Substitutions in a nanobody against a DUF6314 protein

The starting design was a 121-residue nanobody modelled against a DUF6314 domain-containing protein from Rhodobacterales.

Target: MSKDSAVRQLSDFEGVWQITRKIIHADGTVARFNGTGTFVCVQSGLVYDESGALQFEMQRTDVSGAAELGPKITGTRRYFWDTPDDGSGADHVPVRFADGRAFHLVPLGGGDAAHWCDPDQYDVSYDFTQWPVWEAVWHVRGPRKDYVMTSQYCR

Starting design: QVQLQESGGGLVQPGGSLRLSCAASGFTISDHNMYWVRQAPEKGLEWVSTIADGTGSTYYKESVKGRFTVSRDNAKNTLYLQMNSLKPEDAAQYYCATDEDDFDFFVPGYRGQGTQVTVSS

The predicted pose of the binder on its target:
């Protein structure tokens, strides 16, 4: 495969994705999410809607115990993935929160992006090299946050 | 801005009861998932209980199920944790938390100082 096979277009994301996510806090709390994410084409780009269930891993006090999953807690979230500006080239996708505030820029060739939300730093690495399996790894740090969130998408 | 103020901790004997409160401001608690988490000395933060937005479905860590009850009073914008049949392993600093940061959905971030629960004979 050439290196250009990892470069995406915004339209490549359209459709329904299965999501497996693991969230690891530095303090030891672990949660898993399983669900779907759906990108729908609109005039400004794509609307992303995610739904599924979160389960906390139950911590054990002995070394012989395996982690158990707690009850399923359902949830949803929404982002807007906007059509890139044509004047700067189409290699980054602006992403906004559901309320319209700017979030980060997704590099279509994969790699790193960031978002500062005082006092918290959100760093992400996108990996499109195994398309249509793709991954986002977030490192989030702040006075009350220190976690890594790994999200894998497939269809 | 989101603010959370925990209270109601204290010292009890094994088998005793406490009710924790979490007064919230800056948001409407019934519109968000609310969590109780705890941290014992030299241990990681541990999920205890969740009350979901909307219908108010409740979820518990297995070791506290049947002993703890999470609830909310929407008029007072206050979250509660009723803790019965307390055991020494329940001793911890207790925090309430919410996932209503736009990105942190499903990742509870605590915002208060917590309240200490001590269980000793």
């Amino acid at each position: 495969m050439s290196k250009d096979s990892a470069v995406r277009q915004l339209s490549d994301f359209e459709g329904v994705w299965q999501i497996t996510r693991k969230i690891i806090h530095a303090d030891g709390t672990v949660a898993r999410f399983n669900g779907t994410g759906t990108f729908v084409c609109v005039q400004s780009g794509l609307v992303y809607d995610e739904s599924g269930a979160l389960q906390f891993e139950m911590q054990r006090t002995d070394v012989s115990g395996a982690a158990e999953l707690g009850p399923k807690i359902t949830g949803t979230r929404r982002y807007f993935w906007d059509t890139p500006d044509d004047g700067s080239g189409a290699d980054h996708v602006p992403v906004r929160f559901a309320d319209g505030r700017a979030f980060h820029l997704v590099p279509l060739g994969g790699g790193d992006a960031a978002h500062w939300c005082d006092p918290d730093q959100y760093d992400v690495s996108y990996d499109f090299t195994q398309w249509p399996v793709w991954e986002a790894v977030w490192h989030v740090r702040g006075p009350r946050k220190d976690y890594v969130m790994t999200s894998q998408y497939c269809r | 801005q989101v603010q959370l103020q925990e209270s109601g901790g204290g010292l009890v004997q094994p088998g005793g009861s406490l009710r924790l409160s979490c007064a919230a401001s800056g948001f409407t608690i019934s519109d968000h998932n609310m969590y109780w988490v705890r941290q014992a000395p030299e241990k990681g933060l541990e999920w205890v209980s969740t009350i979901a937005d909307g219908t108010g479905s409740t979820y518990y860590k297995e070791s506290v199920k049947g002993r703890f009850t999470v609830s909310r009073d929407n008029a007072k914008n206050t979250l509660y944790l009723q803790m019965n049949s307390l055991k020494p392993e329940d001793a911890a600093q207790y925090y309430c938390a919410t996932d209503e940061d736009d990105f942190d959905f499903f990742v509870p971030g605590y915002r208060g100082q917590g309240t200490q629960v001590t269980v000793s004979s």

Numbering runs sequentially along each chain, not by an antibody scheme. The binder's CDR3 lay across the target's strands, with F103 against target F103, Y122, W138 and M149, and D104 salt-bridged to target K145. Binder Y35, W47, T50, Y59 and K61 covered a second patch around target F56, M58 and I73. All structures and binding changes here come from a model's predictions, not from measurement.

The first variant combined F106G, V107A and P108L in CDR3. F106 had rested on target F33, L54, T74 and G75, V107 on target I23 and Y147, and P108 on target F56. The variant was predicted to bind far more avidly than the start and became the current lead. G106 made little contact, A107 kept target Y147, L108 added target T29, and binder F105 reached target L54. Removing bulk may have let the loop settle, though no substitution was tested alone.

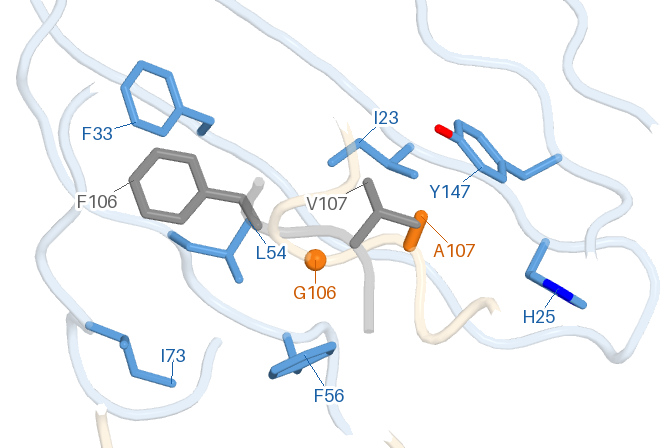
F106G and V107A near target I23, L54 and Y147, with old side chains gray, new ones orange and target residues blue. The close-ups each come from a single predicted structure, whose polar contacts are dashed; the text counts only contacts that most of the models share.

Next came A107S and G109L. A107 had touched target Y147, while G109 grazed target R144 and K145. Predicted affinity fell sharply, and the binder could not be placed with confidence, leaving no contacts to explain the loss.

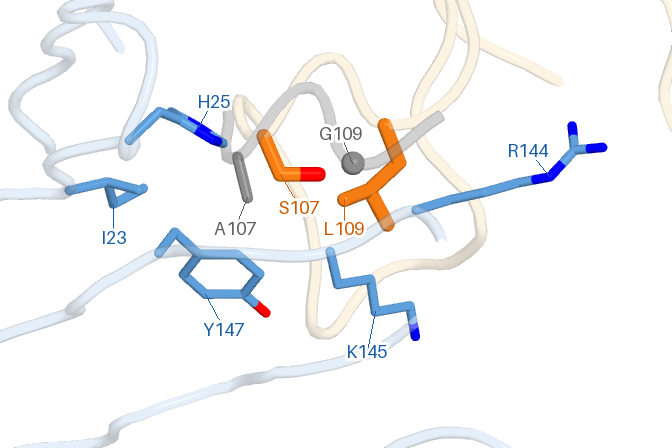
A107S and G109L near target R144, K145 and Y147.

F103E replaced the binder ring lying against target F103, Y122, W138 and M149. Modelling placed it far below the current lead. The binder shifted, with E103 against target F97 and Y122. A carboxylate probably suited this largely nonpolar pocket poorly.

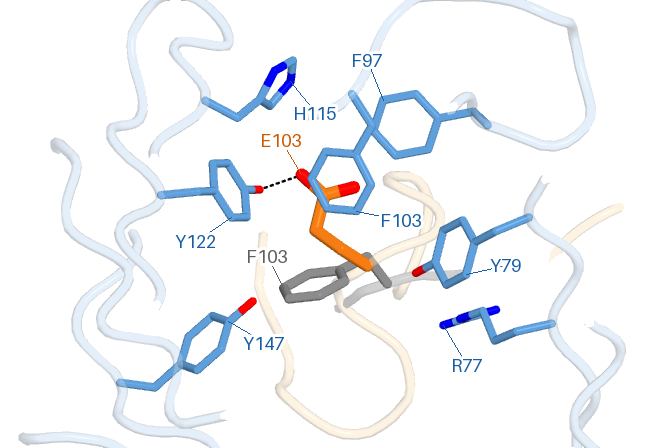
F103E near target F97, F103 and Y122.

D104Y was paired with F105V. D104 had bonded to target Y122, Y147 and K145, and F105 had covered target F33, L54 and I73 through G75. Binding was expected to be weaker than the current lead's. Y104 lay against target R21, E50, Y79 and M149, while V105 touched only target G75 and R77. Either the lost polar bonds or the reduced packing could have been responsible.

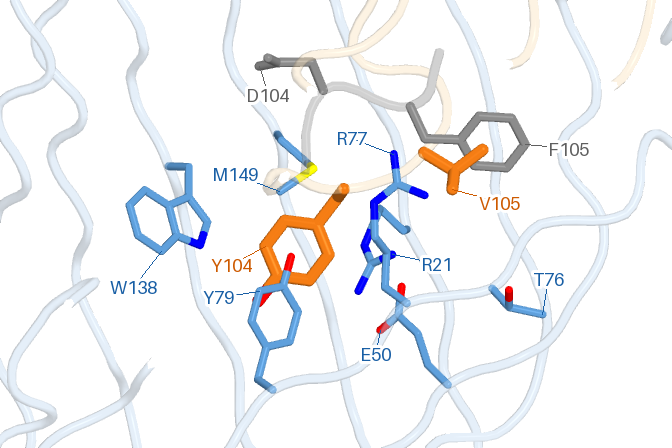
D104Y and F105V near target R21, E50, R77 and Y79.

F105Y and Y110T altered the same phenylalanine and a tyrosine resting on target R144. Computed affinity was greatly reduced. Y105 touched target L54, G75 and R77 but not F33, and T110 only brushed target K145, suggesting poorer packing at both sites.

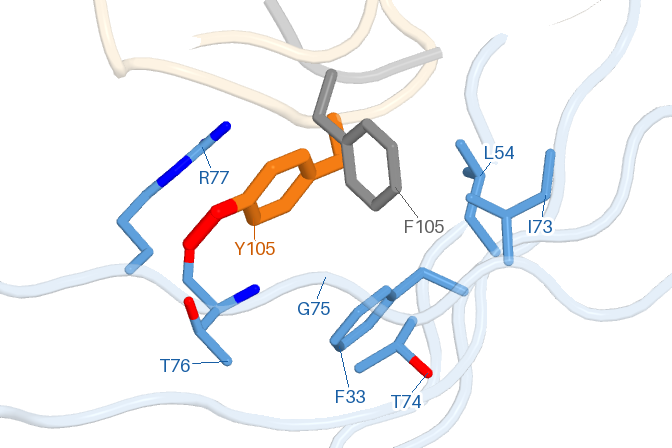
F105Y near target F33, L54 and R77.

D104P removed the aspartate's hydrogen bonds to target Y122 and Y147 and its salt bridge to target K145. The prediction put it above the current lead, and it was carried forward. P104 packed against target F103, W138 and M149, while binder E100 gained hydrogen bonds to target R77 and Y122. Proline probably suited the nonpolar pocket and stiffened the loop, with E100 taking over polar duties.

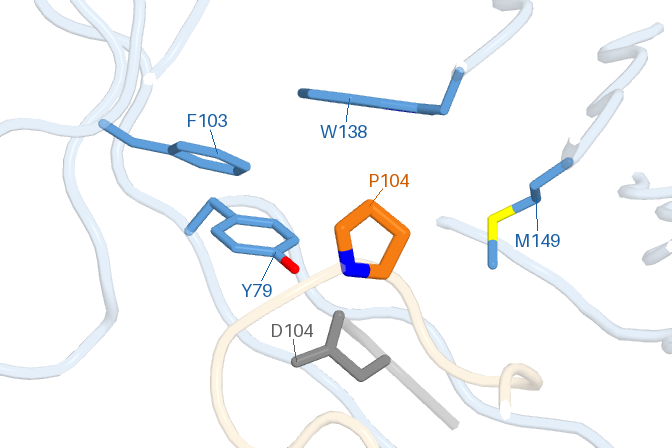
D104P near target F103, W138 and M149, with the old binder laid onto the new pose.

Y59D, A107W and G109R followed. Y59, in CDR2, had lain on target P71 and I73, A107 on target Y147, and G109 near target R144 and K145. This variant was predicted to bind far less avidly, and no reliable pose emerged. Crowding by tryptophan or repulsion between arginine and the basic target residues was possible, but conjectural.

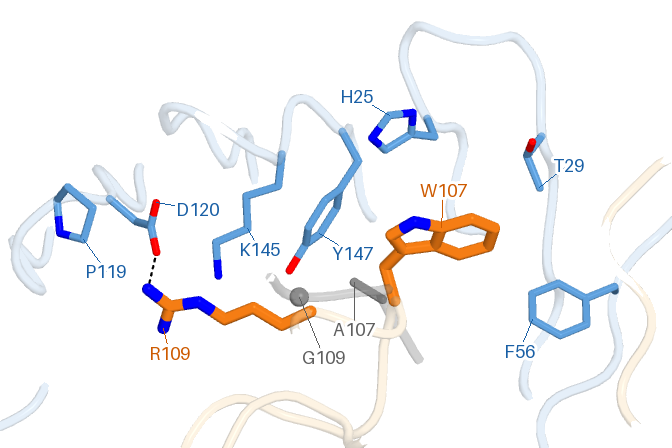
A107W and G109R near target H25, K145 and Y147.

F105P and G106P put consecutive prolines after P104. F105 had contacted target F33, L54, T74, G75 and R77, while G106 barely reached the surface. Modelled affinity dropped steeply. There was no dependable pose to interpret, though the proline run may have overconstrained the loop.

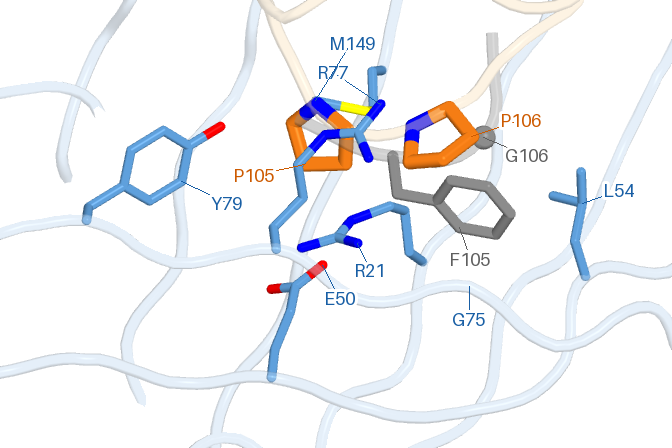
F105P and G106P near target R21, L54 and R77.

Y35M, Y59K and E100D spanned all three CDRs. Y35 had touched target F56, Y59 target P71 and I73, and E100 target R77, Y122, K145 and Y147. The model ranked the variant far below the current lead. M35 retained target F56, and D100 kept most of the glutamate's contacts. K59 traded its packing for a hydrogen bond to the target K72 backbone, and binder L45 lost its backbone bonds to target D27 and T29. The cost may therefore have arisen outside CDR3.

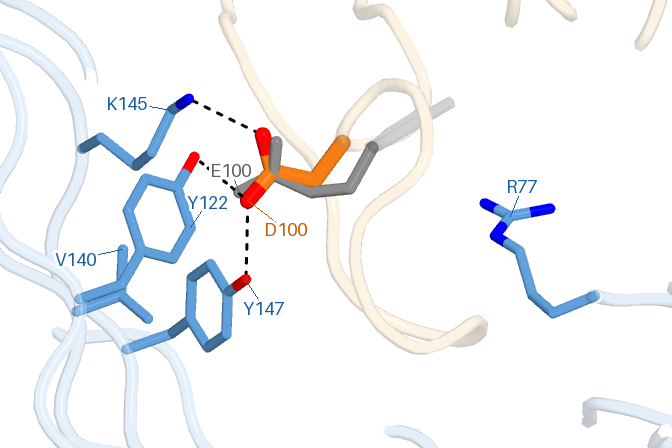
E100D near target Y122, K145 and Y147.

F103V was combined with A107L. Binder F103 now lay against target F97, F103, H115, C117 and Y122, and A107 against target Y147. Much weaker binding was predicted. V103 kept its backbone bonds but packed only against target Y122, while L107 reached target I23, A31 and L54. The larger leucine may have kept the loop from seating well.

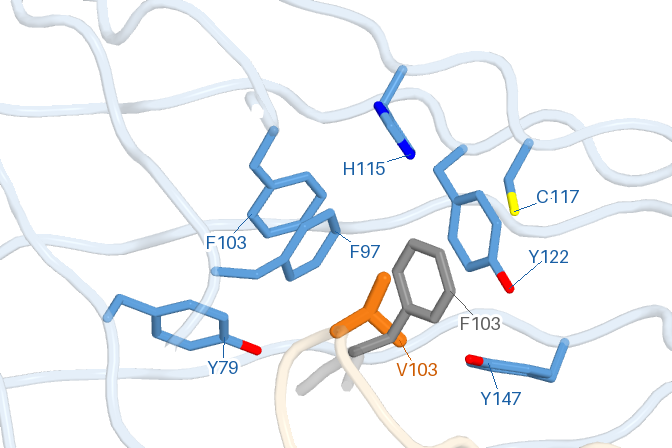
F103V near target F97, H115 and Y122.

F105Y, L108V and Y110V came next. F105 had occupied the patch around target F33, L108 had touched target H25, T29 and F56, and Y110 target D120 and K145. Expected affinity was reduced. Y105 kept its packing and added hydrogen bonds to the target backbone at I73 and T74, but V108 lost target T29 and V110 made no lasting contact. Those losses probably outweighed the new bonds.

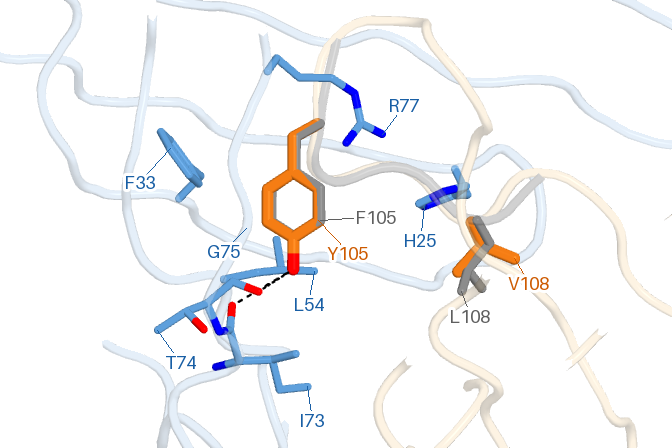
F105Y and L108V near target H25, F33, I73 and T74.

E100D and F103V were then tried together. E100 had bonded to target R77, Y122, K145 and Y147, and binder F103 had lain by target F97, H115 and Y122. Modelling placed the pair above the current lead, and both were kept. D100 preserved those polar bonds, and V103 packed against target Y122, W138, Y147 and M149. Binder D99 gained a salt bridge to target R77, and binder D102 a hydrogen bond to target H115. The shorter side chains may have allowed a closer fit. Each had appeared in a losing variant, so their effects seemed to depend on the accompanying substitutions.

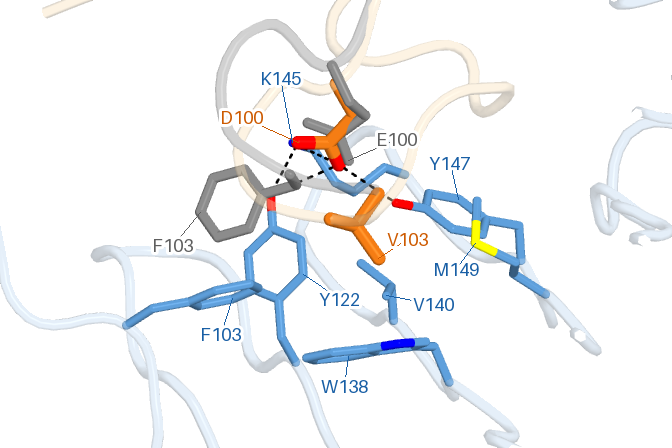
E100D and F103V near target Y122, W138, K145 and M149.

Y35W enlarged the CDR1 residue resting on target F56. It was predicted to bind less avidly than the current lead. W35 additionally touched target L54 and I73, while binder D99 lost its salt bridge and binder D102 gained one. These contacts did not clearly explain the decline.

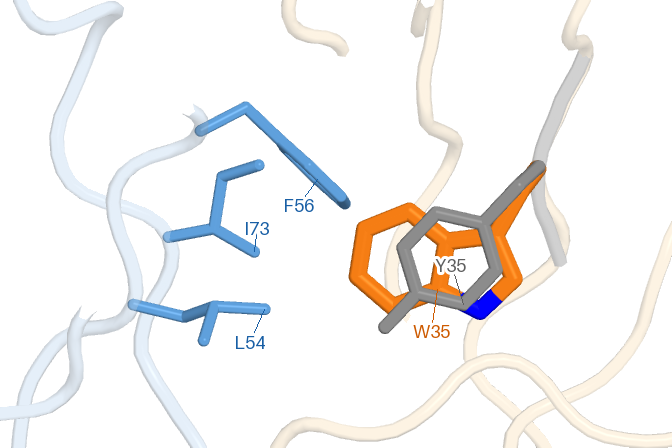
Y35W near target L54, F56 and I73.

F105E put a charge where the ring had touched target F33, L54, T74, G75 and R77. Predicted affinity was essentially unchanged, and the current lead stayed. E105 kept the backbone bonds to target R21 and E50 and formed a salt bridge with target R77, perhaps offsetting lost packing on target L54 and T74.

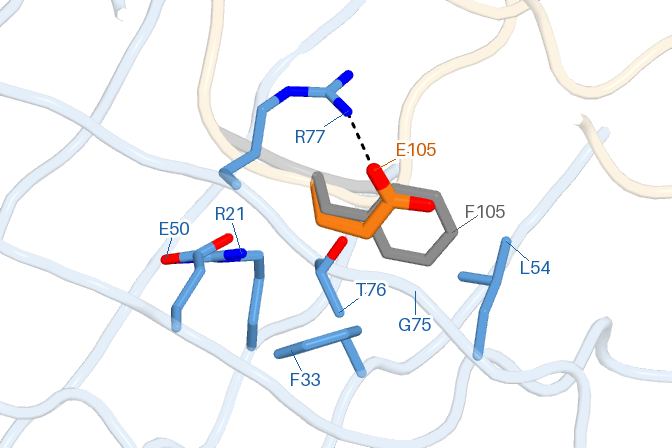
F105E near target F33, L54 and R77.

D102K, F105P and A107V were made together. D102 had touched target F97, H115, C117 and Y122, F105 the patch around target F33 and L54, and A107 target Y147. The prediction fell below the current lead. K102 lost the hydrogen bond to target H115, P105 lost target L54, and V107 added target I23. Binder L45 also lost its backbone bonds, so several changes could have contributed.

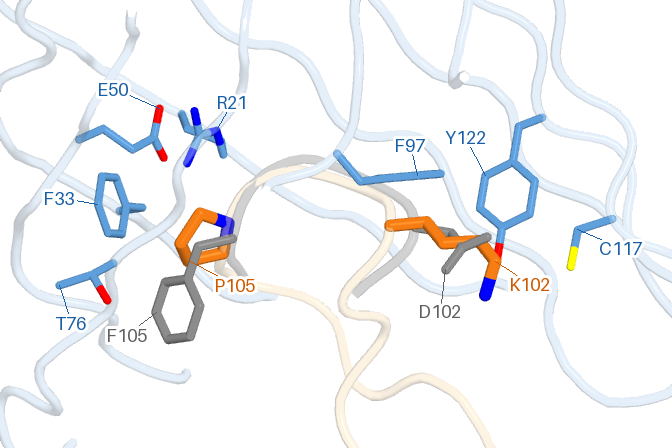
D102K and F105P near target F33, F97 and Y122.

The best design carried E100D, F103V, D104P, F106G, V107A and P108L. It had a confidently modelled interface and was predicted to bind far better than the start.

Final design: QVQLQESGGGLVQPGGSLRLSCAASGFTISDHNMYWVRQAPEKGLEWVSTIADGTGSTYYKESVKGRFTVSRDNAKNTLYLQMNSLKPEDAAQYYCATDDDDVPFGALGYRGQGTQVTVSS

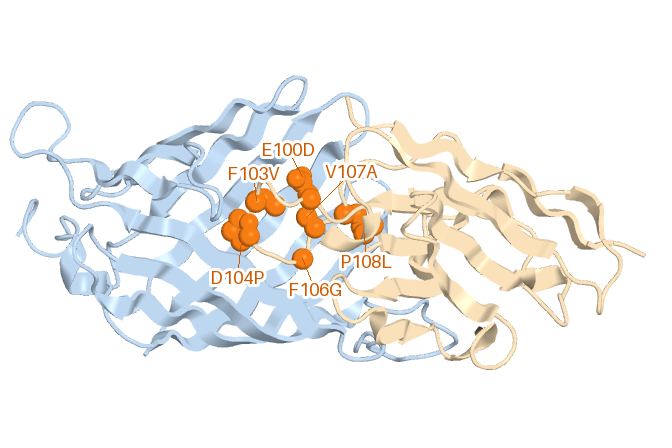
The final complex, with the target pale blue, the binder pale orange and side chains that differ from the start as orange spheres.

Against this target, the predictions favored a CDR3 with compact nonpolar residues at 103 and 104, facing target W138 and M149, and an acid at 100 bonding to target Y122, Y147 and K145. Backbone hydrogen bonds from binder 103, 105 and 108 anchored the loop, and 105 accepted either phenylalanine or a glutamate paired with target R77. They also favored small residues at 106 and 107, leucine at 108 and tyrosines at 59 and 110, although that evidence came only from combined substitutions. They argued against glutamate at 103, tryptophan at 35 and a run of prolines from 104 to 106.